On the Immunity MXAN-0049 protein domain-containing protein from Parasphingorhabdus halotolerans, the surface our binder covers takes in a lysine-bearing helix, a pair of tyrosines and several loops. A 70-residue minibinder lies across it, using a helix, three strands and their connections. Every structure and outcome here is a computer prediction, not a laboratory measurement.

Target sequence: MSKEIVWASNAMINPAMLRPIRHDLAESGEINKQKSLLAAKENPQGKALSKEYFPDEIFVAKDANTNYENLPHLFYAYGYWVVSGEVADVMRQFDLGGCNLYPTNVFRKDRKTSIGDKWFCLNFGNVKQAFIGNESTAVSKFGSGTTDRWNAPTILKDGQLVVRSSALSGPDIWIDAKIFNIFFVSNRLARALKAAKVATPFGLKKCVIVG

Starting binder: MLKKFHKDMLKLLNESTSDDDTEYDIIFVFKNGSIMAFQIPNFNKKFRKKLEKIIKKYKKDLEEVIIEEK

The predicted pose of the binder on its target:
């Protein structure tokens, strides 16, 4: 049952999401490098990007502390957000709009041994303009503040972020144009992720809804 | 190293003020293959000094720093 709740994820401001798992640029060539740079820049801003911007293989870096990483259901792999197959199965039941889940394979340092089963690069692909920075707490104005753009809190808590009720319409996962380094999910998606016991790495915090 | 870098950048972004609203994308390309991108405001003197300090701190780890006006 979806109720009037909007959830914000702390994943983009949480350094614990970083994993030393990388795309092999030598196999991608120069064009794939430029596409990787674009993906790293544009994906967090909600740009819908085609499959060619995302790697189909990623590898635990040779300089990582271990040969095997225990991977959470959501992590940042050196330029790309990655979700487990369990998360993807949940997400596909909802309105993804321009959001895409592009298959990838995750390998250990030996570049042969798979970690886990199914993984997907997450392209957020949706933008809403519902965030209200002036009513929010713990956020800071971007630049002089005249453009109504905001930096995320360093630590996200329930009740800090305020959104207009217009956030309740449209896709179930999105980036907001007015606040950097946060993505949002609908209550129905959040509840489904929690029911599937895969929500923990999302670090979901309740927003306040007005209007 | 990347966790500490990420924290340093988020702190810079949250402490920063600017008298101009020009928006830039900054993309850090690391020798280990990581790519991190941020949105930053116009470069006043104070912000530039702090950003340069971070870049110097991680110079041995960085392959390239790309700054693009939006």
């Amino acid at each position: 049952m979806s109720k009037e709740i909007v959830w914000a994820s702390n994943a983009m401001i949480n350094p614990a999401m970083l994993r030393p798992i990388r795309h092999d640029l030598a196999e991608s060539g120069e064009i794939n490098k430029q596409k990787s740079l674009l993906a790293a820049k544009e994906n967090p801003q909600g740009k819908a990007l085609s499959k060619e911007y995302f790697p189909d293989e990623i590898f635990v870096a040779k300089d990582a502390n271990t040969n095997y990483e225990n991977l959470p259901h959501l992590f940042y792999a050196y330029g790309y957000w990655v979700v487990s197959g369990e998360v993807a199965d949940v997400m596909r039941q909802f309105d993804l709009g321009g959001c895409n889940l592009y298959p990838t394979n995750v390998f250990r340092k030996d570049r042969k041994t798979s970690i886990g089963d199914k993984w997907f690069c997450l392209n957020f692909g949706n933008v809403k303009q519902a965030f209200i920075g002036n009513e929010s707490t713990a956020v800071s104005k971007f630049g002089s503040g005249t453009t109504d753009r905001w930096n995320a809190p360093t630590i996200l808590k329930d009740g800090q972020l305020v959104v207009r009720s217009s956030a309740l319409s449209g896709p179930d996962i999105w980036i907001d144009a007015k606040i950097f380094n946060i993505f949002f999910v609908s209550n129905r998606l959040a509840r489904a992720l929690k029911a599937a016991k895969v929500a923990t790495p999302f670090g979901l915090k309740k927003c306040v809804i007005v209007g | 190293m990347l966790k500490k870098f990420h924290k340093d950048m988020l702190k810079l972004l949250n402490e920063s003020t600017s008298d101009d609203d020009t928006e830039y994308d900054i993309i850090f390309v690391f020798k280990n293959g990581s790519i991190m991108a941020f949105q930053i405001p116009n470069f006043n003197k104070k912000f530039r000094k702090k950003l340069e300090k971070i870049i110097k701190k991680y110079k041995k780890d960085l392959e390239e720093v790309i700054i693009e006006e939006k």

Mutations always refer to the binder, and each mutant is built on and compared with the best design so far.

What does Q39D do on the binder's second strand? It brings a large predicted loss. The glutamine rests against target Q45 and F180. The aspartate hydrogen-bonds to Q45 and meets F142 and F180, while binder K70 loses its own bond to Q45. A negative charge beside those aromatic rings is probably costly.

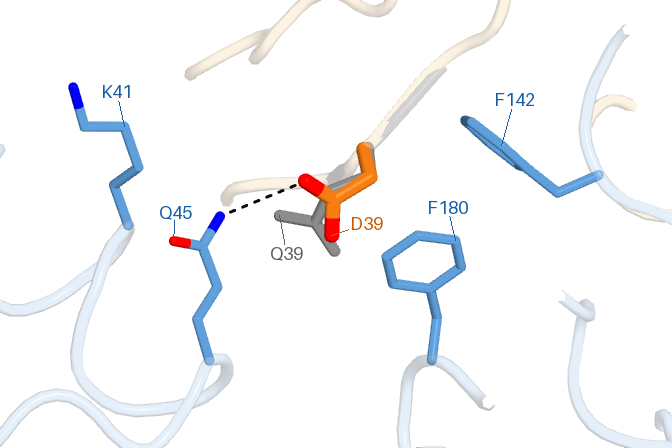
Q39D near target K41, Q45, F142 and F180, with the old side chain gray, the new one orange and target residues blue. Here and below, any dashes link polar atoms that lie close in one sampled model; the text follows the consensus of the predictions, so the two can differ.

How do L2M, H6F and L13I in the helix fare alongside E23D in the first strand? Computed binding goes down. Phenylalanine at 6 reaches target L18 but cannot make histidine's hydrogen bond to the target M12 backbone. Position 13 loses its backbone bond to target N151, and binder N32 lets go of target Y78. Positions 2 and 23 keep their partners. The lost bonds may matter, but no single mutation can be blamed.

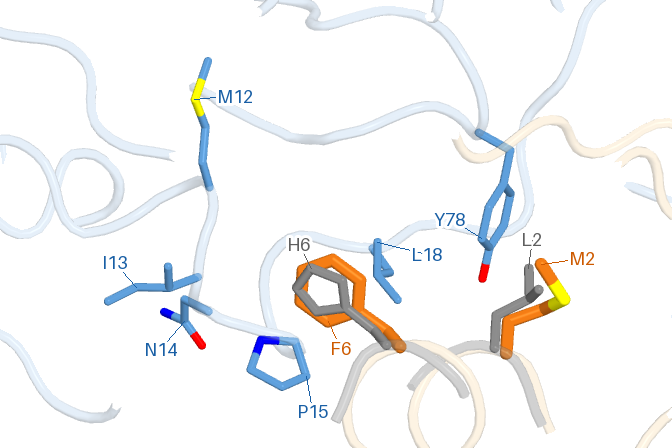
H6F and L2M with target M12, I13, P15, L18 and Y78.

What about N14H, near the end of the helix? This is a predicted gain, and it is carried forward. The asparagine only hydrogen-bonds to target S140. Histidine holds S140 through its backbone, lies against target V139, S140 and T154, and bonds to the target A152 backbone. A ring offering both surface and polar atoms seems to suit these loops.

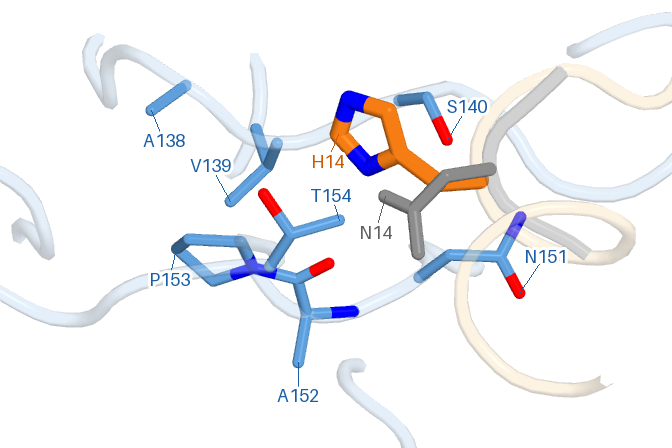
N14H among target V139, S140, A152 and T154.

Suppose we combine S18T, A37L, I40P and E63R? The result is computed to be strongly unfavorable. Beforehand, binder S18 meets target G143 and binder A37 meets target K41, while positions 40 and 63 only graze the surface. The mutant cannot be placed reliably, so there are no new contacts to read. Proline lacks a backbone NH and could disrupt the second strand, but that is conjecture.

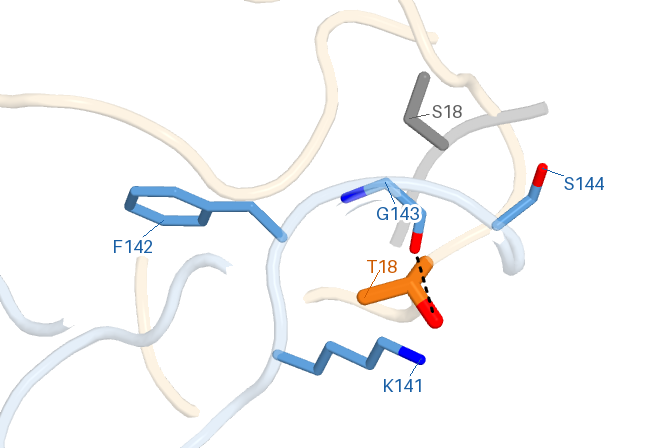
S18T beside target K141, F142, G143 and S144.

What happens with S34A on the second strand? Computed binding goes up, and we keep the mutation. Both side chains sit against target Y78, but neighboring binder I35 now makes a backbone-to-backbone hydrogen bond with that tyrosine. Dropping the hydroxyl may let the strand settle against the ring.

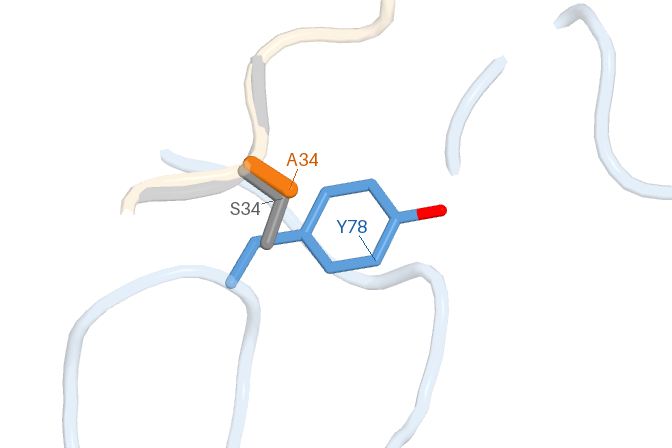
S34A next to target Y78.

Where do L13N, S16Y, D21V and D25G take us? To a large predicted loss. Valine at loop position 21 forfeits hydrogen bonds to target S144 and T146, and glycine at strand position 25 abandons target K41 and Q45. Position 13 keeps its backbone bond, and 16 remains peripheral. Removing the aspartates is a plausible cause, though neither is tested alone.

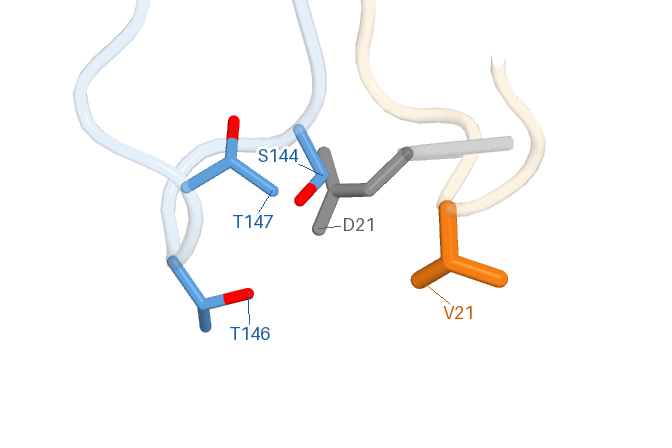
D21V with target S144, T146 and T147.

And L13V by itself? Computed binding is essentially unchanged, so the leucine stays. Either residue bonds to target N151 through the binder's backbone, which may explain why a shorter side chain is tolerated.

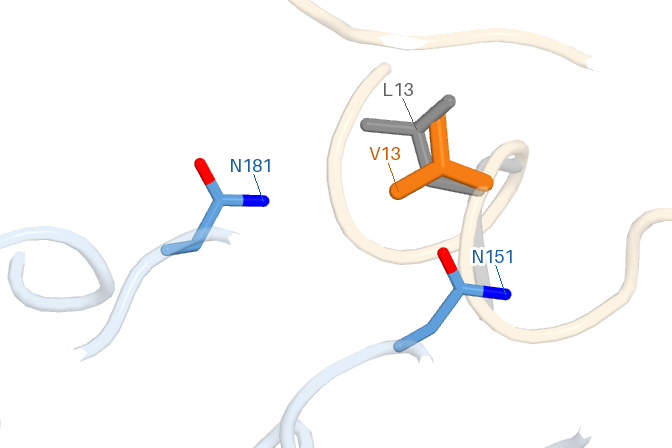
L13V near target N151 and N181.

How does the set K3L, A34L, A37R and K70V perform? Computed binding falls sharply. The leucines both reach target L18, and the one at 34 adds target Y76. Arginine at 37 extends to target Q45, while binder positions 25 and 70 lose their hydrogen bonds to it. Crowding, or a positive charge beside target K41, could outweigh the extra contact.

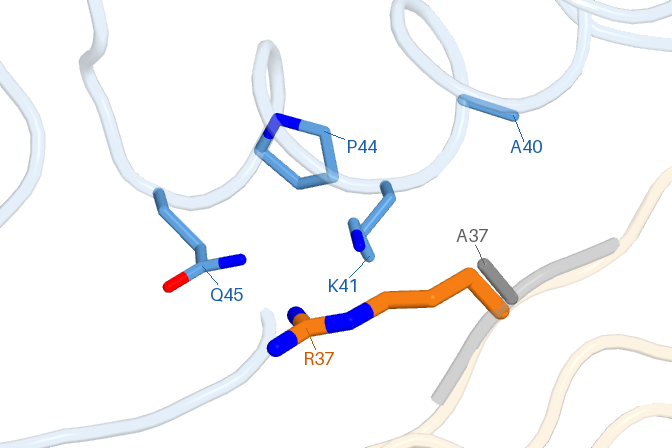
A37R with target A40, K41, P44 and Q45.

What follows from M36L on the second strand? There is no clear predicted change, and it is not kept. Methionine brushes target L18 and Y76, whereas leucine leans more firmly on Y76. Either hydrophobic side chain appears adequate.

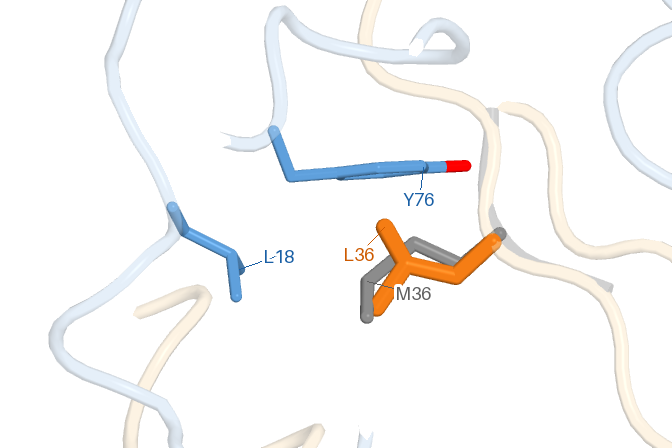
M36L beside target L18 and Y76.

What does E68M do on the third strand? It is computed to be neutral, so the glutamate remains. Its salt bridge with target K41 becomes a nonpolar contact, but binder D25 picks up a bridge to the same lysine, perhaps compensating.

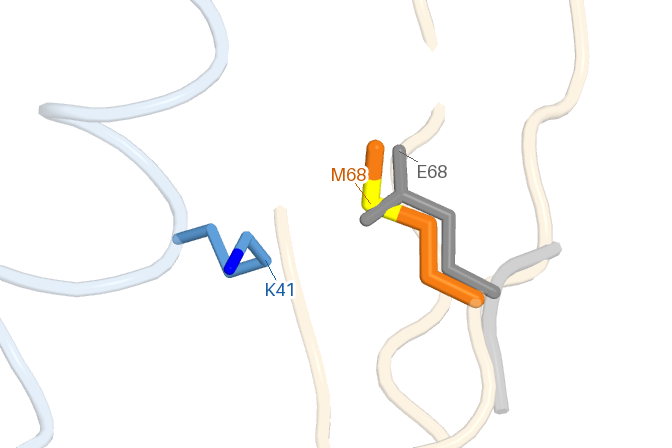
E68M next to target K41.

What if K3R, L13V, S16A and E69K arrive together? We get a predicted gain, and all are carried forward. Lysine at 3 simply touches target P15. Arginine adds target A16 and a hydrogen bond to the P15 backbone, despite the like charge of target R19 nearby. Position 13 keeps its backbone bond, 16 still skims target K141, and 69 has no stable target partner. The arginine is a tempting explanation, but it is not isolated.

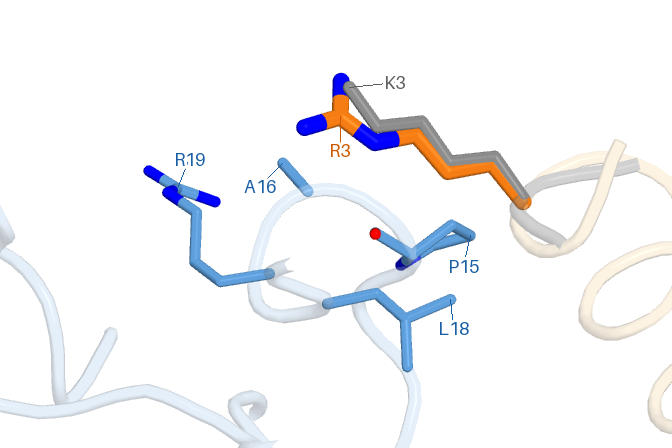
K3R with target P15, A16, L18 and R19.

How does A37V compare? Computed binding holds level, and the alanine stays. Valine adds target A40 to the contact with K41. Elsewhere, binder D21 gains hydrogen bonds to the target loop around S144 while binder S18 loses its own, and binder D25 loses its bond to target Q45. These shifts may cancel.

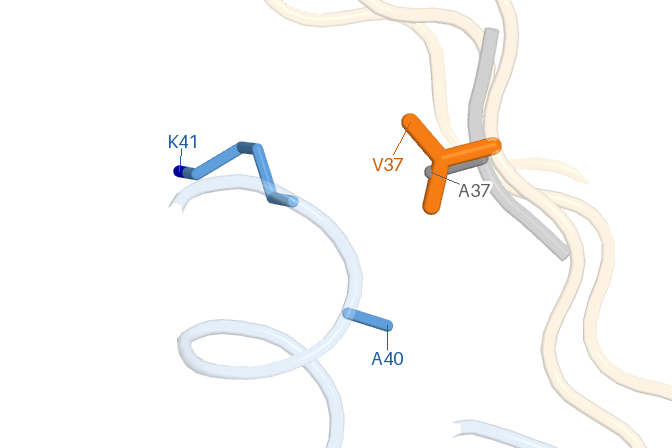
A37V against target A40 and K41.

What comes of H6Y, H14A, T22L and I27L? They are computed to be highly unfavorable. Alanine at 14 retains the backbone bond to target S140 but gives up all the ring's contacts. Tyrosine at 6 still bonds to target M12 yet leaves target I13. Position 22 slips away from target F142, and 27 adds target L37. Losing H14 is a likely contributor, given the earlier predicted gain from introducing it.

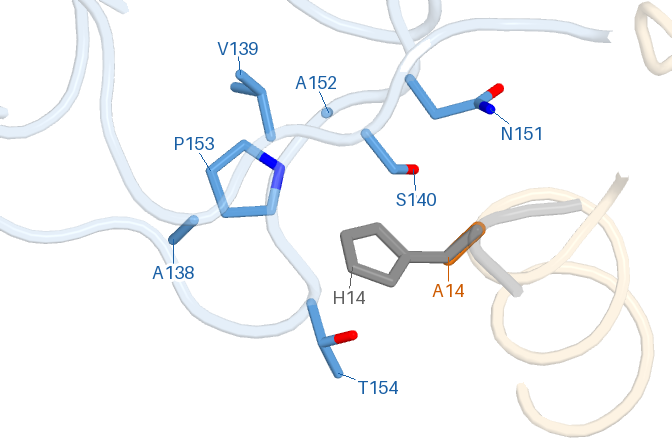
H14A among target V139, S140, A152 and T154.

What is the effect of L10K in the helix? The prediction hardly moves, and we keep the leucine. Lysine preserves the contact with target I13 and hydrogen-bonds to the backbones of target I13 and T154. Meanwhile binder R3 loses its bond to target P15, possibly offsetting the additions.

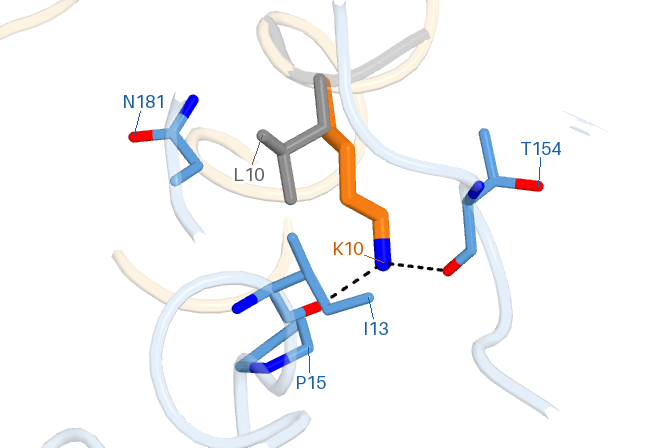
L10K with target I13, P15, T154 and N181.

And R3K, L10M, K31H and E63K as a group? Computed binding stays about the same, so none is adopted. Lysine at 3 surrenders target A16 and the bond to P15, methionine at 10 adds target N181, and positions 31 and 63 remain marginal. Either the changes balance, or R3 matters less than its contacts suggest.

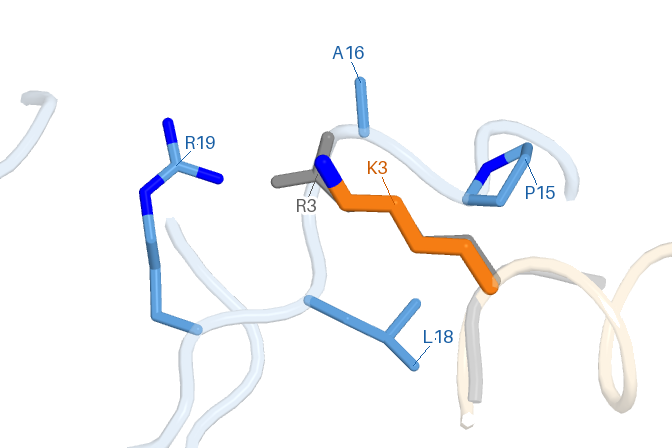
R3K near target P15, A16, L18 and R19.

What do L2Y, D21H, N32K and G33N produce? The predicted loss is large. Tyrosine at 2 bonds to target R22, histidine at 21 bonds to target T147, and asparagine at 33 meets target L25. Lysine at 32 trades its hold on target Y78 for a salt bridge with target D63. Leaving Y78, or replacing a flexible glycine at the start of the strand, may cost more than these contacts return.

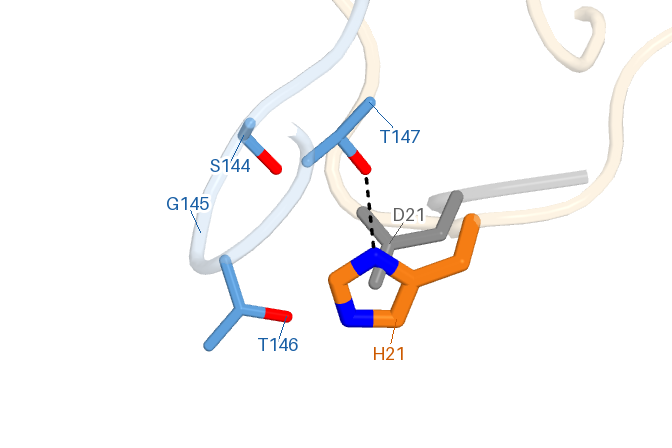
D21H beside target S144, G145, T146 and T147.

How do K7I, H14E, M36T and Q39V turn out? Computed binding goes down. Glutamate at 14 makes only glancing contact where histidine was well seated, threonine at 36 leaves target L18, and binder H6 detaches from target M12, I13 and P15. Isoleucine at 7 keeps target P15, and valine at 39 adds target F142. A loosened helix is one reasonable reading.

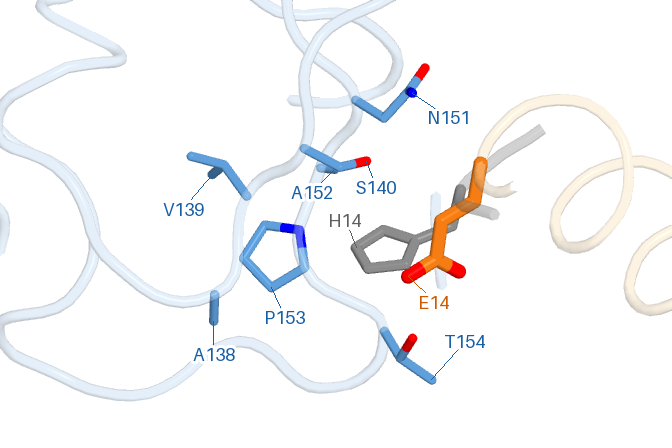
H14E among target S140, N151, A152 and T154.

The best design overall carries K3R, L13V, N14H, S16A, S34A and E69K. It shows a large predicted gain over the start, with a confidently modelled interface.

Final binder: MLRKFHKDMLKLVHEATSDDDTEYDIIFVFKNGAIMAFQIPNFNKKFRKKLEKIIKKYKKDLEEVIIEKK

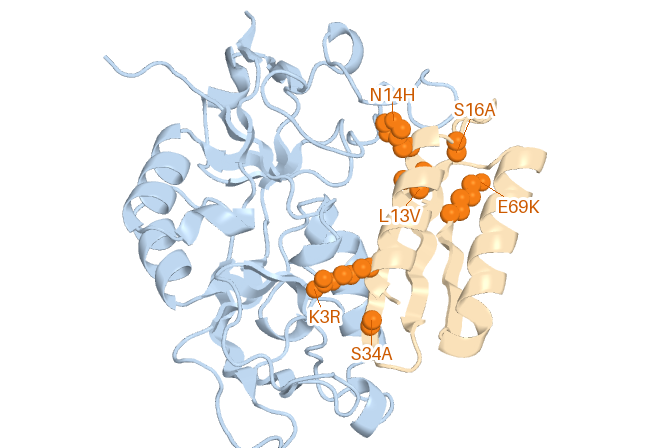
The final complex, with the target pale blue, the binder pale orange and side chains that differ from the start as orange spheres.

So what does this target want from a binder? The predictions most clearly favor histidine at 14, nestled among target V139, S140, A152 and T154, and a small nonpolar residue at 34 against target Y78. They also favor glutamine over aspartate at 39, beside target Q45 and F180.

With less certainty, they favor keeping binder H6 for the target M12 backbone, N32 for target Y78, hydrophobic I35 against the target helix, and D25 near target K41 and Q45. Position 3 accepts a long basic residue, 36 methionine or leucine, and 37 alanine or valine, while 10, 13 and 68 allow some variety. Avoid a negative charge at 39, and be wary of replacing H14, stripping out the aspartates at 21 and 25, or putting proline or added bulk into the second strand, though these warnings come from combined mutations.